The target was fructose-like phosphotransferase enzyme IIB component 2, from Bacillota: MKSQGFLFTMKVKKGGTAMKKKIVGLCACPAGIAHTYIVADKLEGEAKRMGYEAKVETQGFAGIENELTREDLNEASLIILANDIAISGEERFEGYEAKTVHSSMHEILHHAHEVIERFFEKEG

The starting binder was a nanobody, numbered sequentially along its chain: ELQLVESGGGLVQAGGSLTVSCAASGFTGGFLMEGWSRQAPGKERELVAAILLLGRTLYADTVKGRFTISRDNAKNTLYLQMNSLKPEDTAMYYCAKQGPGNYSNFNYWGQGTQVTVSG

Predicted starting complex, target first:
């Protein structure tokens, strides 16, 4: 039989379902067809490797895909806008400035880990 | 040194199906994107379908639901299955690949295979 404190700790750990922090992103670029999607895949993959839940909207060749909802924005701990061009629905992001990082397709492609790490280290 | 050779084009009636293939020889390292573009007479070349390094597929709106791109890495062959063909699909179909470090455009191209849809 486990002690009260140990049981509480064990339930949290054994639950294994502690809510992951969520990162959402948006990728849009005028350069080349593949670029938007490669960068989105990189961002999503890196966020997940770092232990975050992730959802990344793309606006490119295939239109708008994986569109971010208000619920997604509210649930997110970090919003990454990696748009090198104007995006559809930019007004959706009004009011979320404190958790929004404006980046570039190039920065995310090469430095996604650092962008994410820097935000959460700053948040302490 | 990389050579891309398309095959499988031909004449087909509207509503029919056709598969075109692209055999690659020479350098076969990881491409960022592999795909099919087409060019009708007097028109600009346009992307039809692509498959990215990690497997994501992309399709032009005009072919979604009718065309399927696939890749057989063991045979170094890229395929485009075209179903429910329309006269508007008539074009020279080019296999293309985008090498590492070039995020802008396809930079390797085949000679093309003609697809003609009648009726």

Every structure and binding outcome described here was computed, and none was measured.

## Mutant 1: L32K, R56S, Y59E

In the starting design, the first parent, Leu32 lay against target Ile38, Arg56 met target Tyr37 and formed a salt bridge with Asp41, and Tyr59 grazed target Phe61. With L32K, R56S and Y59E together, the predicted interaction lost much of its strength. No reliable binding arrangement emerged, and no single edit could be blamed.

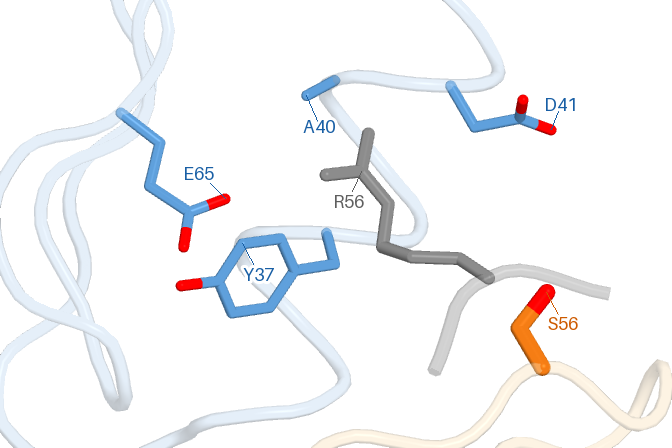
R56S near target Tyr37, Asp41 and Glu65, with the old side chain gray, the new one orange and target residues blue. Each close-up shows one of several predicted models, with close polar atoms joined by dashes; the discussion ignores those that don't recur across predictions.

## Mutant 2: R56Y

R56Y put an aromatic ring in place of the CDR2 arginine that contacted target Tyr37 and Asp41. The change sharply decreased predicted affinity. The binder could not be placed with confidence, so perhaps a rigid, uncharged ring suited this parent's loop poorly.

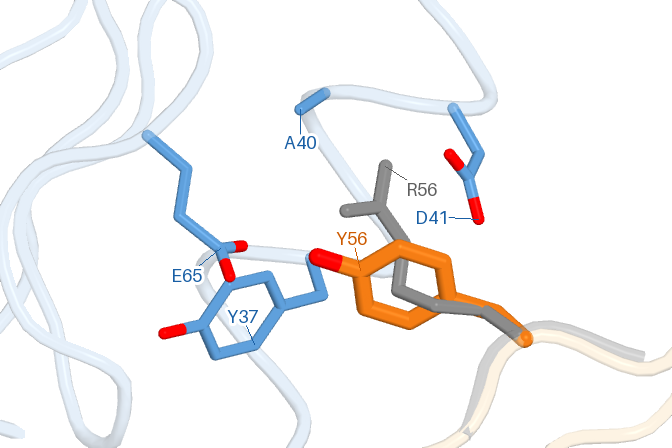
R56Y laid onto the parent's pose, beside target Tyr37, Asp41 and Glu65.

## Mutant 3: S104G

S104G removed a CDR3 side chain at a position that brushed target Gly32 and Ile33. The binder bearing it was predicted to engage the target less tightly than the parent. Its placement was uncertain, and glycine may have made the loop too flexible.

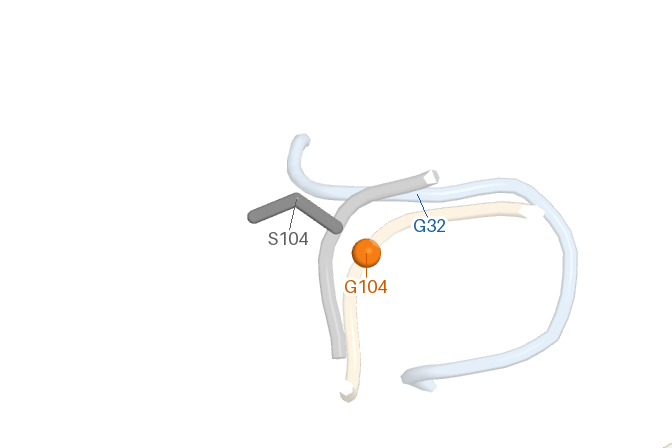
S104G beside target Gly32.

## Mutant 4: R56K

R56K kept the positive charge of the residue contacting target Tyr37 and Asp41. The modelled interaction kept about the strength of the parent, and the edit was not carried forward. Lys56 only skimmed target Asn66, while binder Leu52 gained contact with target Asp41. The original salt bridge therefore seemed dispensable.

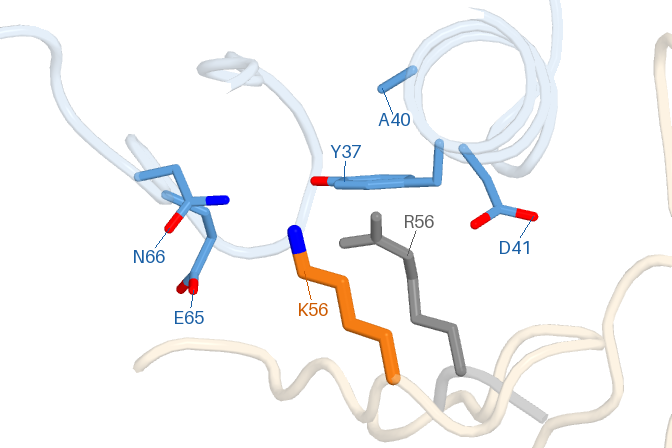
R56K with target Tyr37, Asp41 and Asn66.

## Mutant 5: L54I

L54I reshaped a CDR2 leucine that only just reached target Asp41. The change decreased the binder's computed affinity and left no dependable pose. Isoleucine branches closer to the backbone, which might have strained the loop.

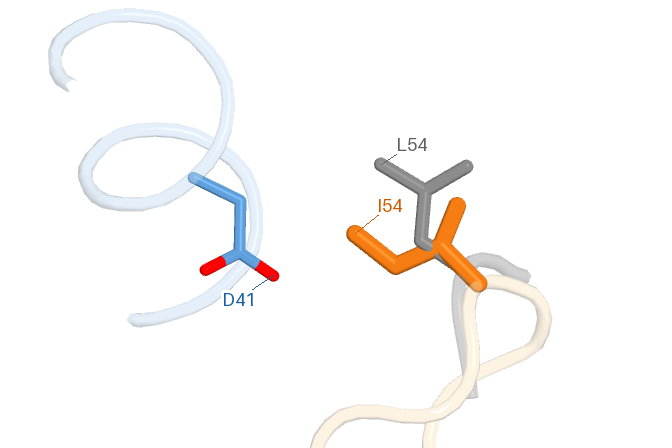
L54I beside target Asp41.

## Mutant 6: R56Y, Y59I, S104G

R56Y replaced the partner of target Tyr37 and Asp41, while Y59I and S104G altered faint contacts with target Phe61 and with Gly32 and Ile33, respectively. This binder was expected to engage far less tightly than the parent. It had no convincing placement, and since R56Y and S104G had each hurt alone, the effect of Y59I remained unknown.

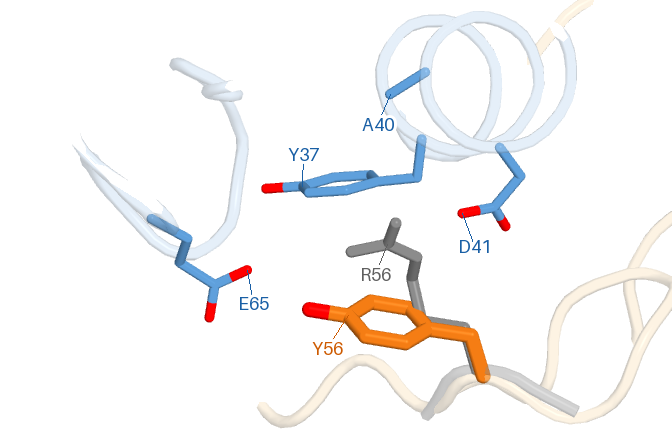
R56Y overlaid on the parent's pose, near target Tyr37, Asp41 and Glu65.

## Mutant 7: Q98V

Q98V exchanged a polar CDR3 glutamine, in slight contact with target Ala34, for a small hydrophobic residue. The predicted interaction gained greatly in strength, and this mutant became the parent.

Val98 rested against target Ile38, probably a better match for that nonpolar side chain. Elsewhere, binder Leu52 reached target Asp41 and binder Leu58 reached target Ala62, while binder Tyr103 left target His35. Binder Arg56 traded its contacts with target Tyr37 and Asp41 for a hydrogen bond to Thr58, showing how far one edit's effects could spread.

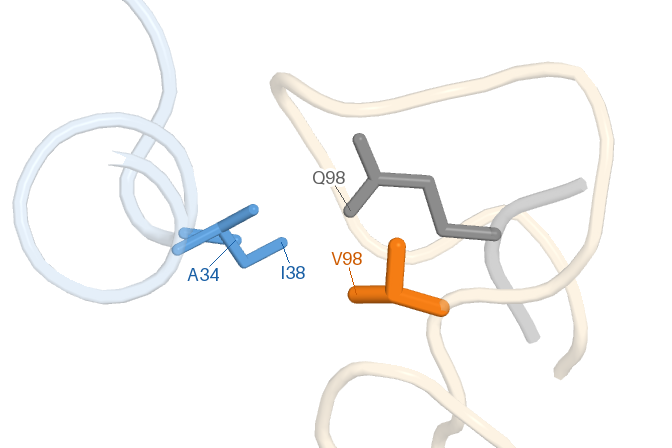
Q98V with target Ala34 and Ile38.

## Mutant 8: R56Y

In the Val98 parent, R56Y replaced an arginine hydrogen-bonded to target Thr58. The change greatly decreased predicted affinity. Tyr56 found no lasting partner, and binder Ser104 lost its backbone hydrogen bond with target Ala34. The ring apparently offered nothing here to replace the arginine's bond.

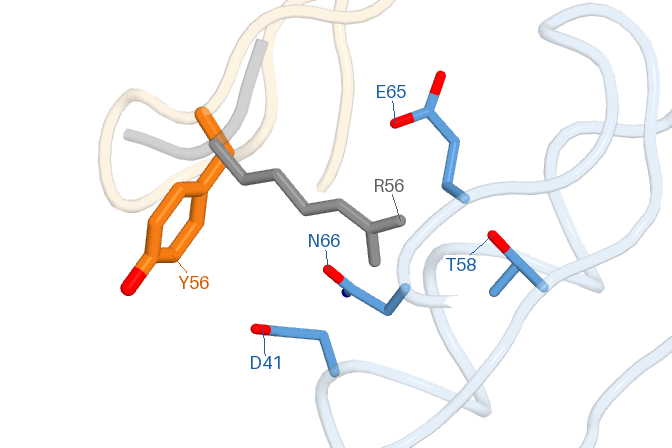
R56Y near target Asp41, Thr58, Glu65 and Asn66.

## Mutant 9: M33D

M33D introduced a negative charge where a CDR1 methionine nestled against target Ala34 and Tyr37. The binder bearing it was modelled as engaging far less tightly than the parent. No trustworthy pose remained, probably because burying a carboxylate against a largely nonpolar surface strips away its water without compensation.

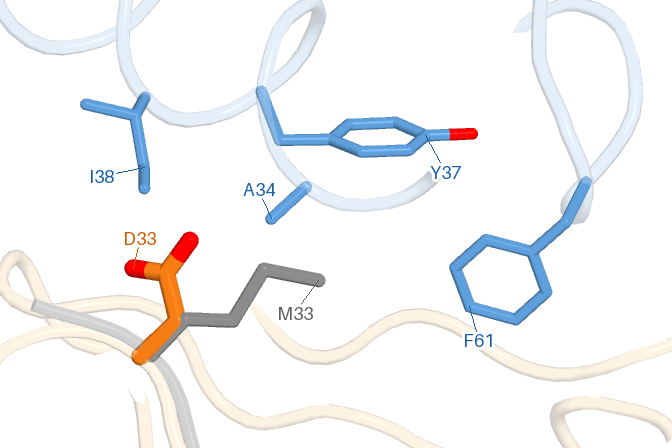
M33D laid onto the parent's pose, with target Ala34, Tyr37, Ile38 and Phe61.

## Mutant 10: L52R, L58V, S104G

This mutant combined L52R, L58V and S104G. In the parent, Leu52 touched target Tyr37 and Asp41, Leu58 touched target Tyr37, Phe61, Ala62 and Glu65, and Ser104 made backbone hydrogen bonds with target Ile33, Ala34 and His35. The computed interaction gained strength, and all three edits passed into the new parent.

Arg52 kept the leucine's contacts and added a salt bridge to target Asp41. Val58 gave up target Glu65, and Gly104 gave up target His35. Nearby in the binder, the Leu53 backbone hydrogen-bonded to target Asp41, Leu54 settled against target Asp41 and Glu44, and Arg56 released target Thr58. The new charge pair plausibly helped, but this mutant did not separate the edits' effects.

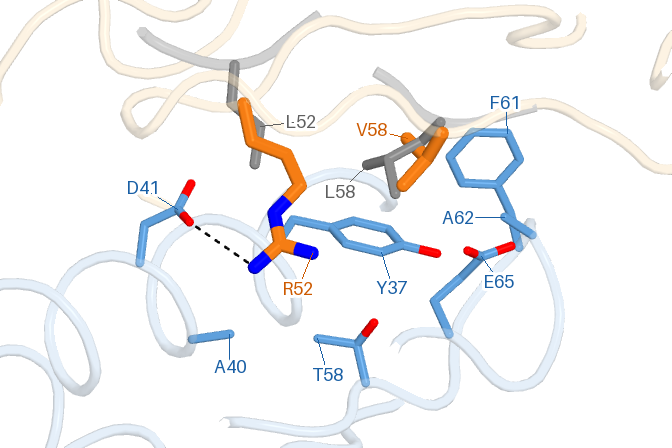
L58V and L52R with target Tyr37, Asp41, Phe61, Ala62 and Glu65.

## Mutant 11: R52K, Y59H, Y103Q

R52K changed the partner of target Tyr37 and Asp41, Y59H a residue grazing target Phe61 and Ala62, and Y103Q a ring lying on target Leu109 and His110. Together they steeply decreased predicted affinity. Lys52 retained only target Tyr37 and Gln103 only target Leu109, His59 stayed peripheral, and binder Gly104 lost its bond to target Ile33. Losing the Asp41 salt bridge was a likely cause, though not one tested in isolation here.

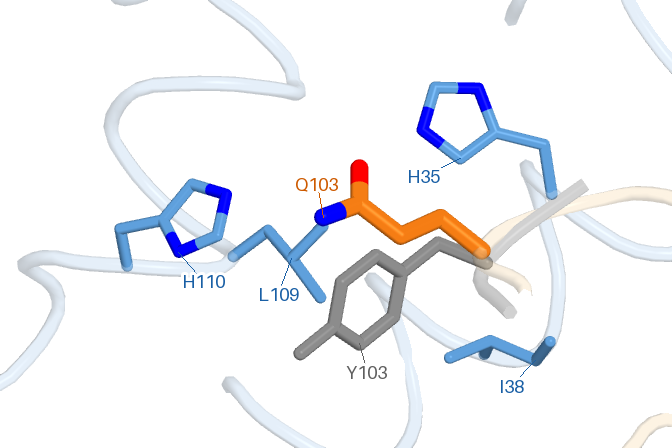
Y103Q with target His35, Ile38, Leu109 and His110.

## Mutant 12: Y103G

Y103G removed the ring touching target Leu109 and His110 altogether. This binder was predicted to engage about as tightly as the parent, which was retained. Gly103 made only glancing contacts, binder Gly104 lost its backbone bonds to target Ile33 and Ala34, and binder Phe106 left target Ile33. These CDR3 contacts apparently added little net strength.

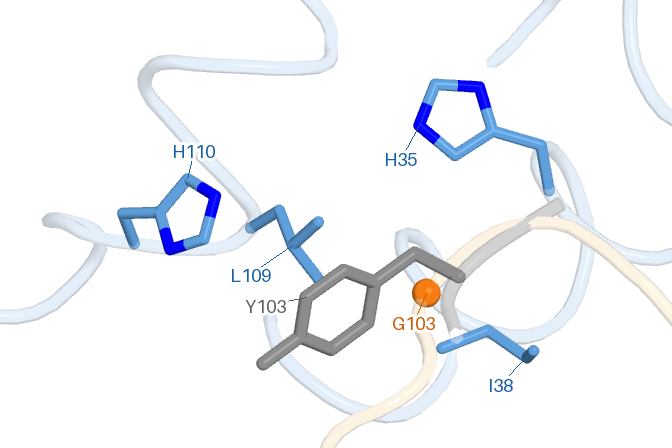
Y103G with target His35, Ile38, Leu109 and His110.

## Mutant 13: L54K

L54K placed a positive charge where leucine leaned on target Asp41 and Glu44. The modelled interaction lost strength against the parent. Despite the nearby acids, Lys54 held no stable contact, and binder Gly104 lost its backbone bonds to the target. Fit seemed to matter more here than opposite charge.

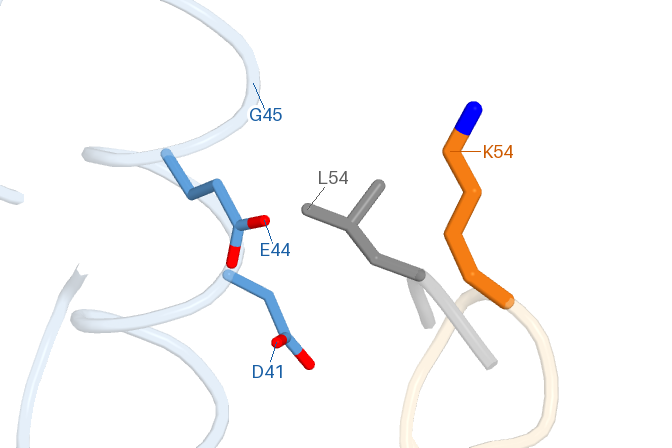
L54K near target Asp41, Glu44 and Gly45.

## Mutant 14: L54Y

L54Y put a ring at the same contact with target Asp41 and Glu44. The change left predicted affinity about the same, and the parent kept leucine. Tyr54 lay against target Asp41 and Gly45, probably trading one patch of the helix for a comparable one.

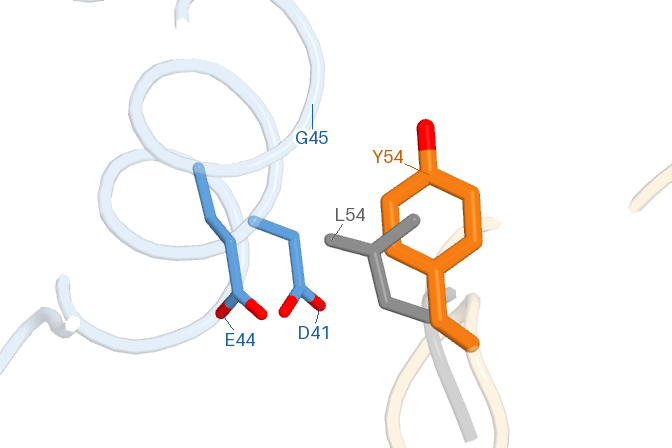
L54Y near target Asp41, Glu44 and Gly45.

## Mutant 15: M33I

M33I substituted a branched side chain for the methionine on target Ala34 and Tyr37. This binder was expected to engage less tightly than the parent. The new isoleucine kept those contacts and added target Ile38, but binder Gly104 lost its backbone bonds and binder Phe106 left target Ile33. Y103G had tolerated the same losses, so the contacts did not explain the decline.

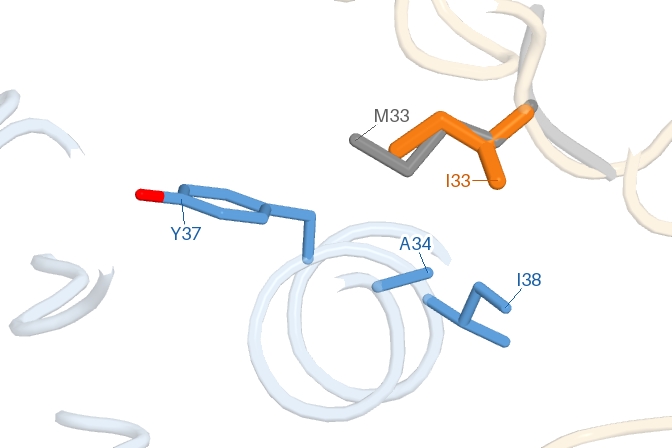
M33I with target Ala34, Tyr37 and Ile38.

## Mutant 16: R52Y

R52Y replaced the arginine that lay against target Tyr37 and paired with Asp41. The predicted interaction became far weaker than the parent's. No reliable pose was found, which suggested that the bulky, neutral ring could not reproduce arginine's fit or charge pairing.

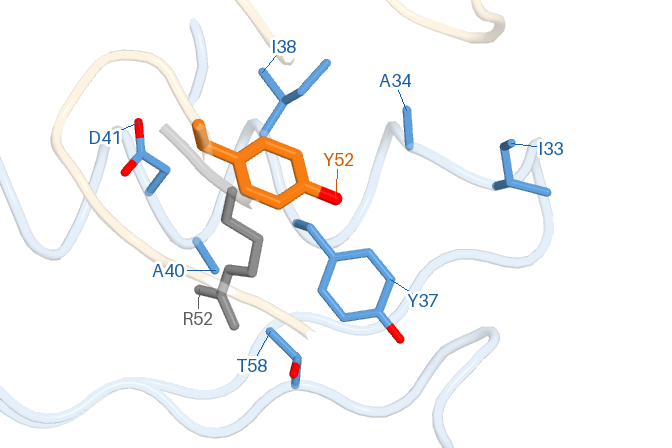
R52Y among target Ala34, Tyr37, Ile38 and Asp41.

## Mutant 17: R56Y

In the current parent, R56Y replaced an arginine that formed a salt bridge with target Glu44. The change increased predicted affinity and was kept. Tyr56 both pressed against target Glu44 and hydrogen-bonded to it. The same edit had been very damaging in earlier parents, so L52R, L58V and S104G had probably, as a group, positioned CDR2 where the ring could find a partner.

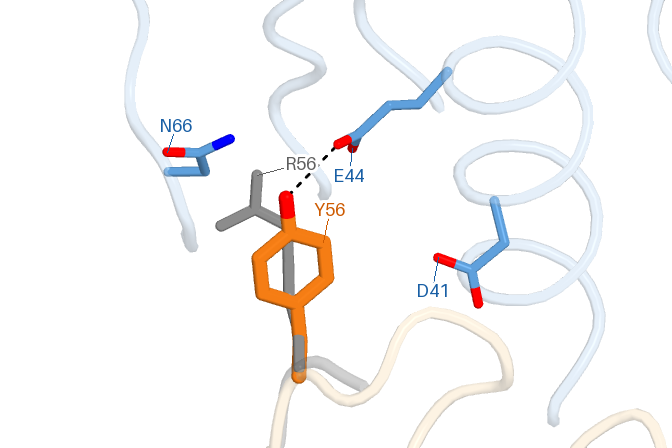
R56Y with target Asp41, Glu44 and Asn66.

## What the predictions favored

Mutant 17, carrying L52R, R56Y, L58V, Q98V and S104G, was the best design overall, with a confidently modelled interface and far stronger predicted binding than the start: ELQLVESGGGLVQAGGSLTVSCAASGFTGGFLMEGWSRQAPGKERELVAAIRLLGYTVYADTVKGRFTISRDNAKNTLYLQMNSLKPEDTAMYYCAKVGPGNYGNFNYWGQGTQVTVSG

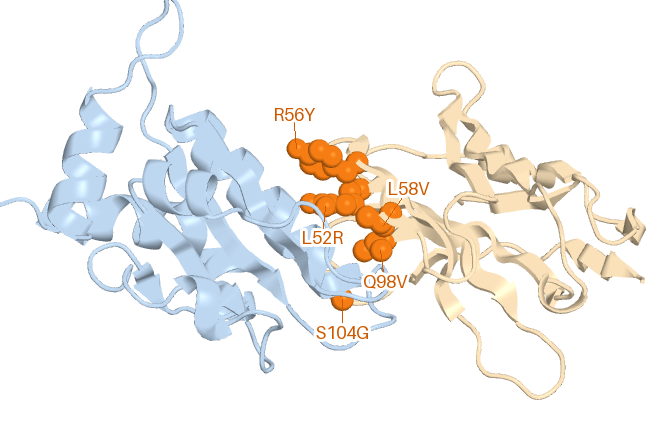
The final complex, with the target pale blue, the binder pale orange and side chains that differ from the start as orange spheres.

The predictions favored nonpolar cover for target Ala34, Tyr37 and Ile38, with binder Leu32, a flexible methionine at 33 and a small hydrophobic residue at 98. Binder Leu47, Val58 and Ala60 gathered around target Phe61, and binder Lys64 paired with target Glu65, although none of these was tested alone. Along target Asp41 and Glu44, the favored binder had arginine at 52, leucine or tyrosine at 54 and, only once the other edits were present, tyrosine at 56. Binder position 103 could do without a side chain.

The predictions disfavored aspartate or isoleucine at binder position 33, tyrosine at 52, and lysine or isoleucine at 54. Even beside the target's acids, they favored side chains that fitted their particular parent over positive charge for its own sake.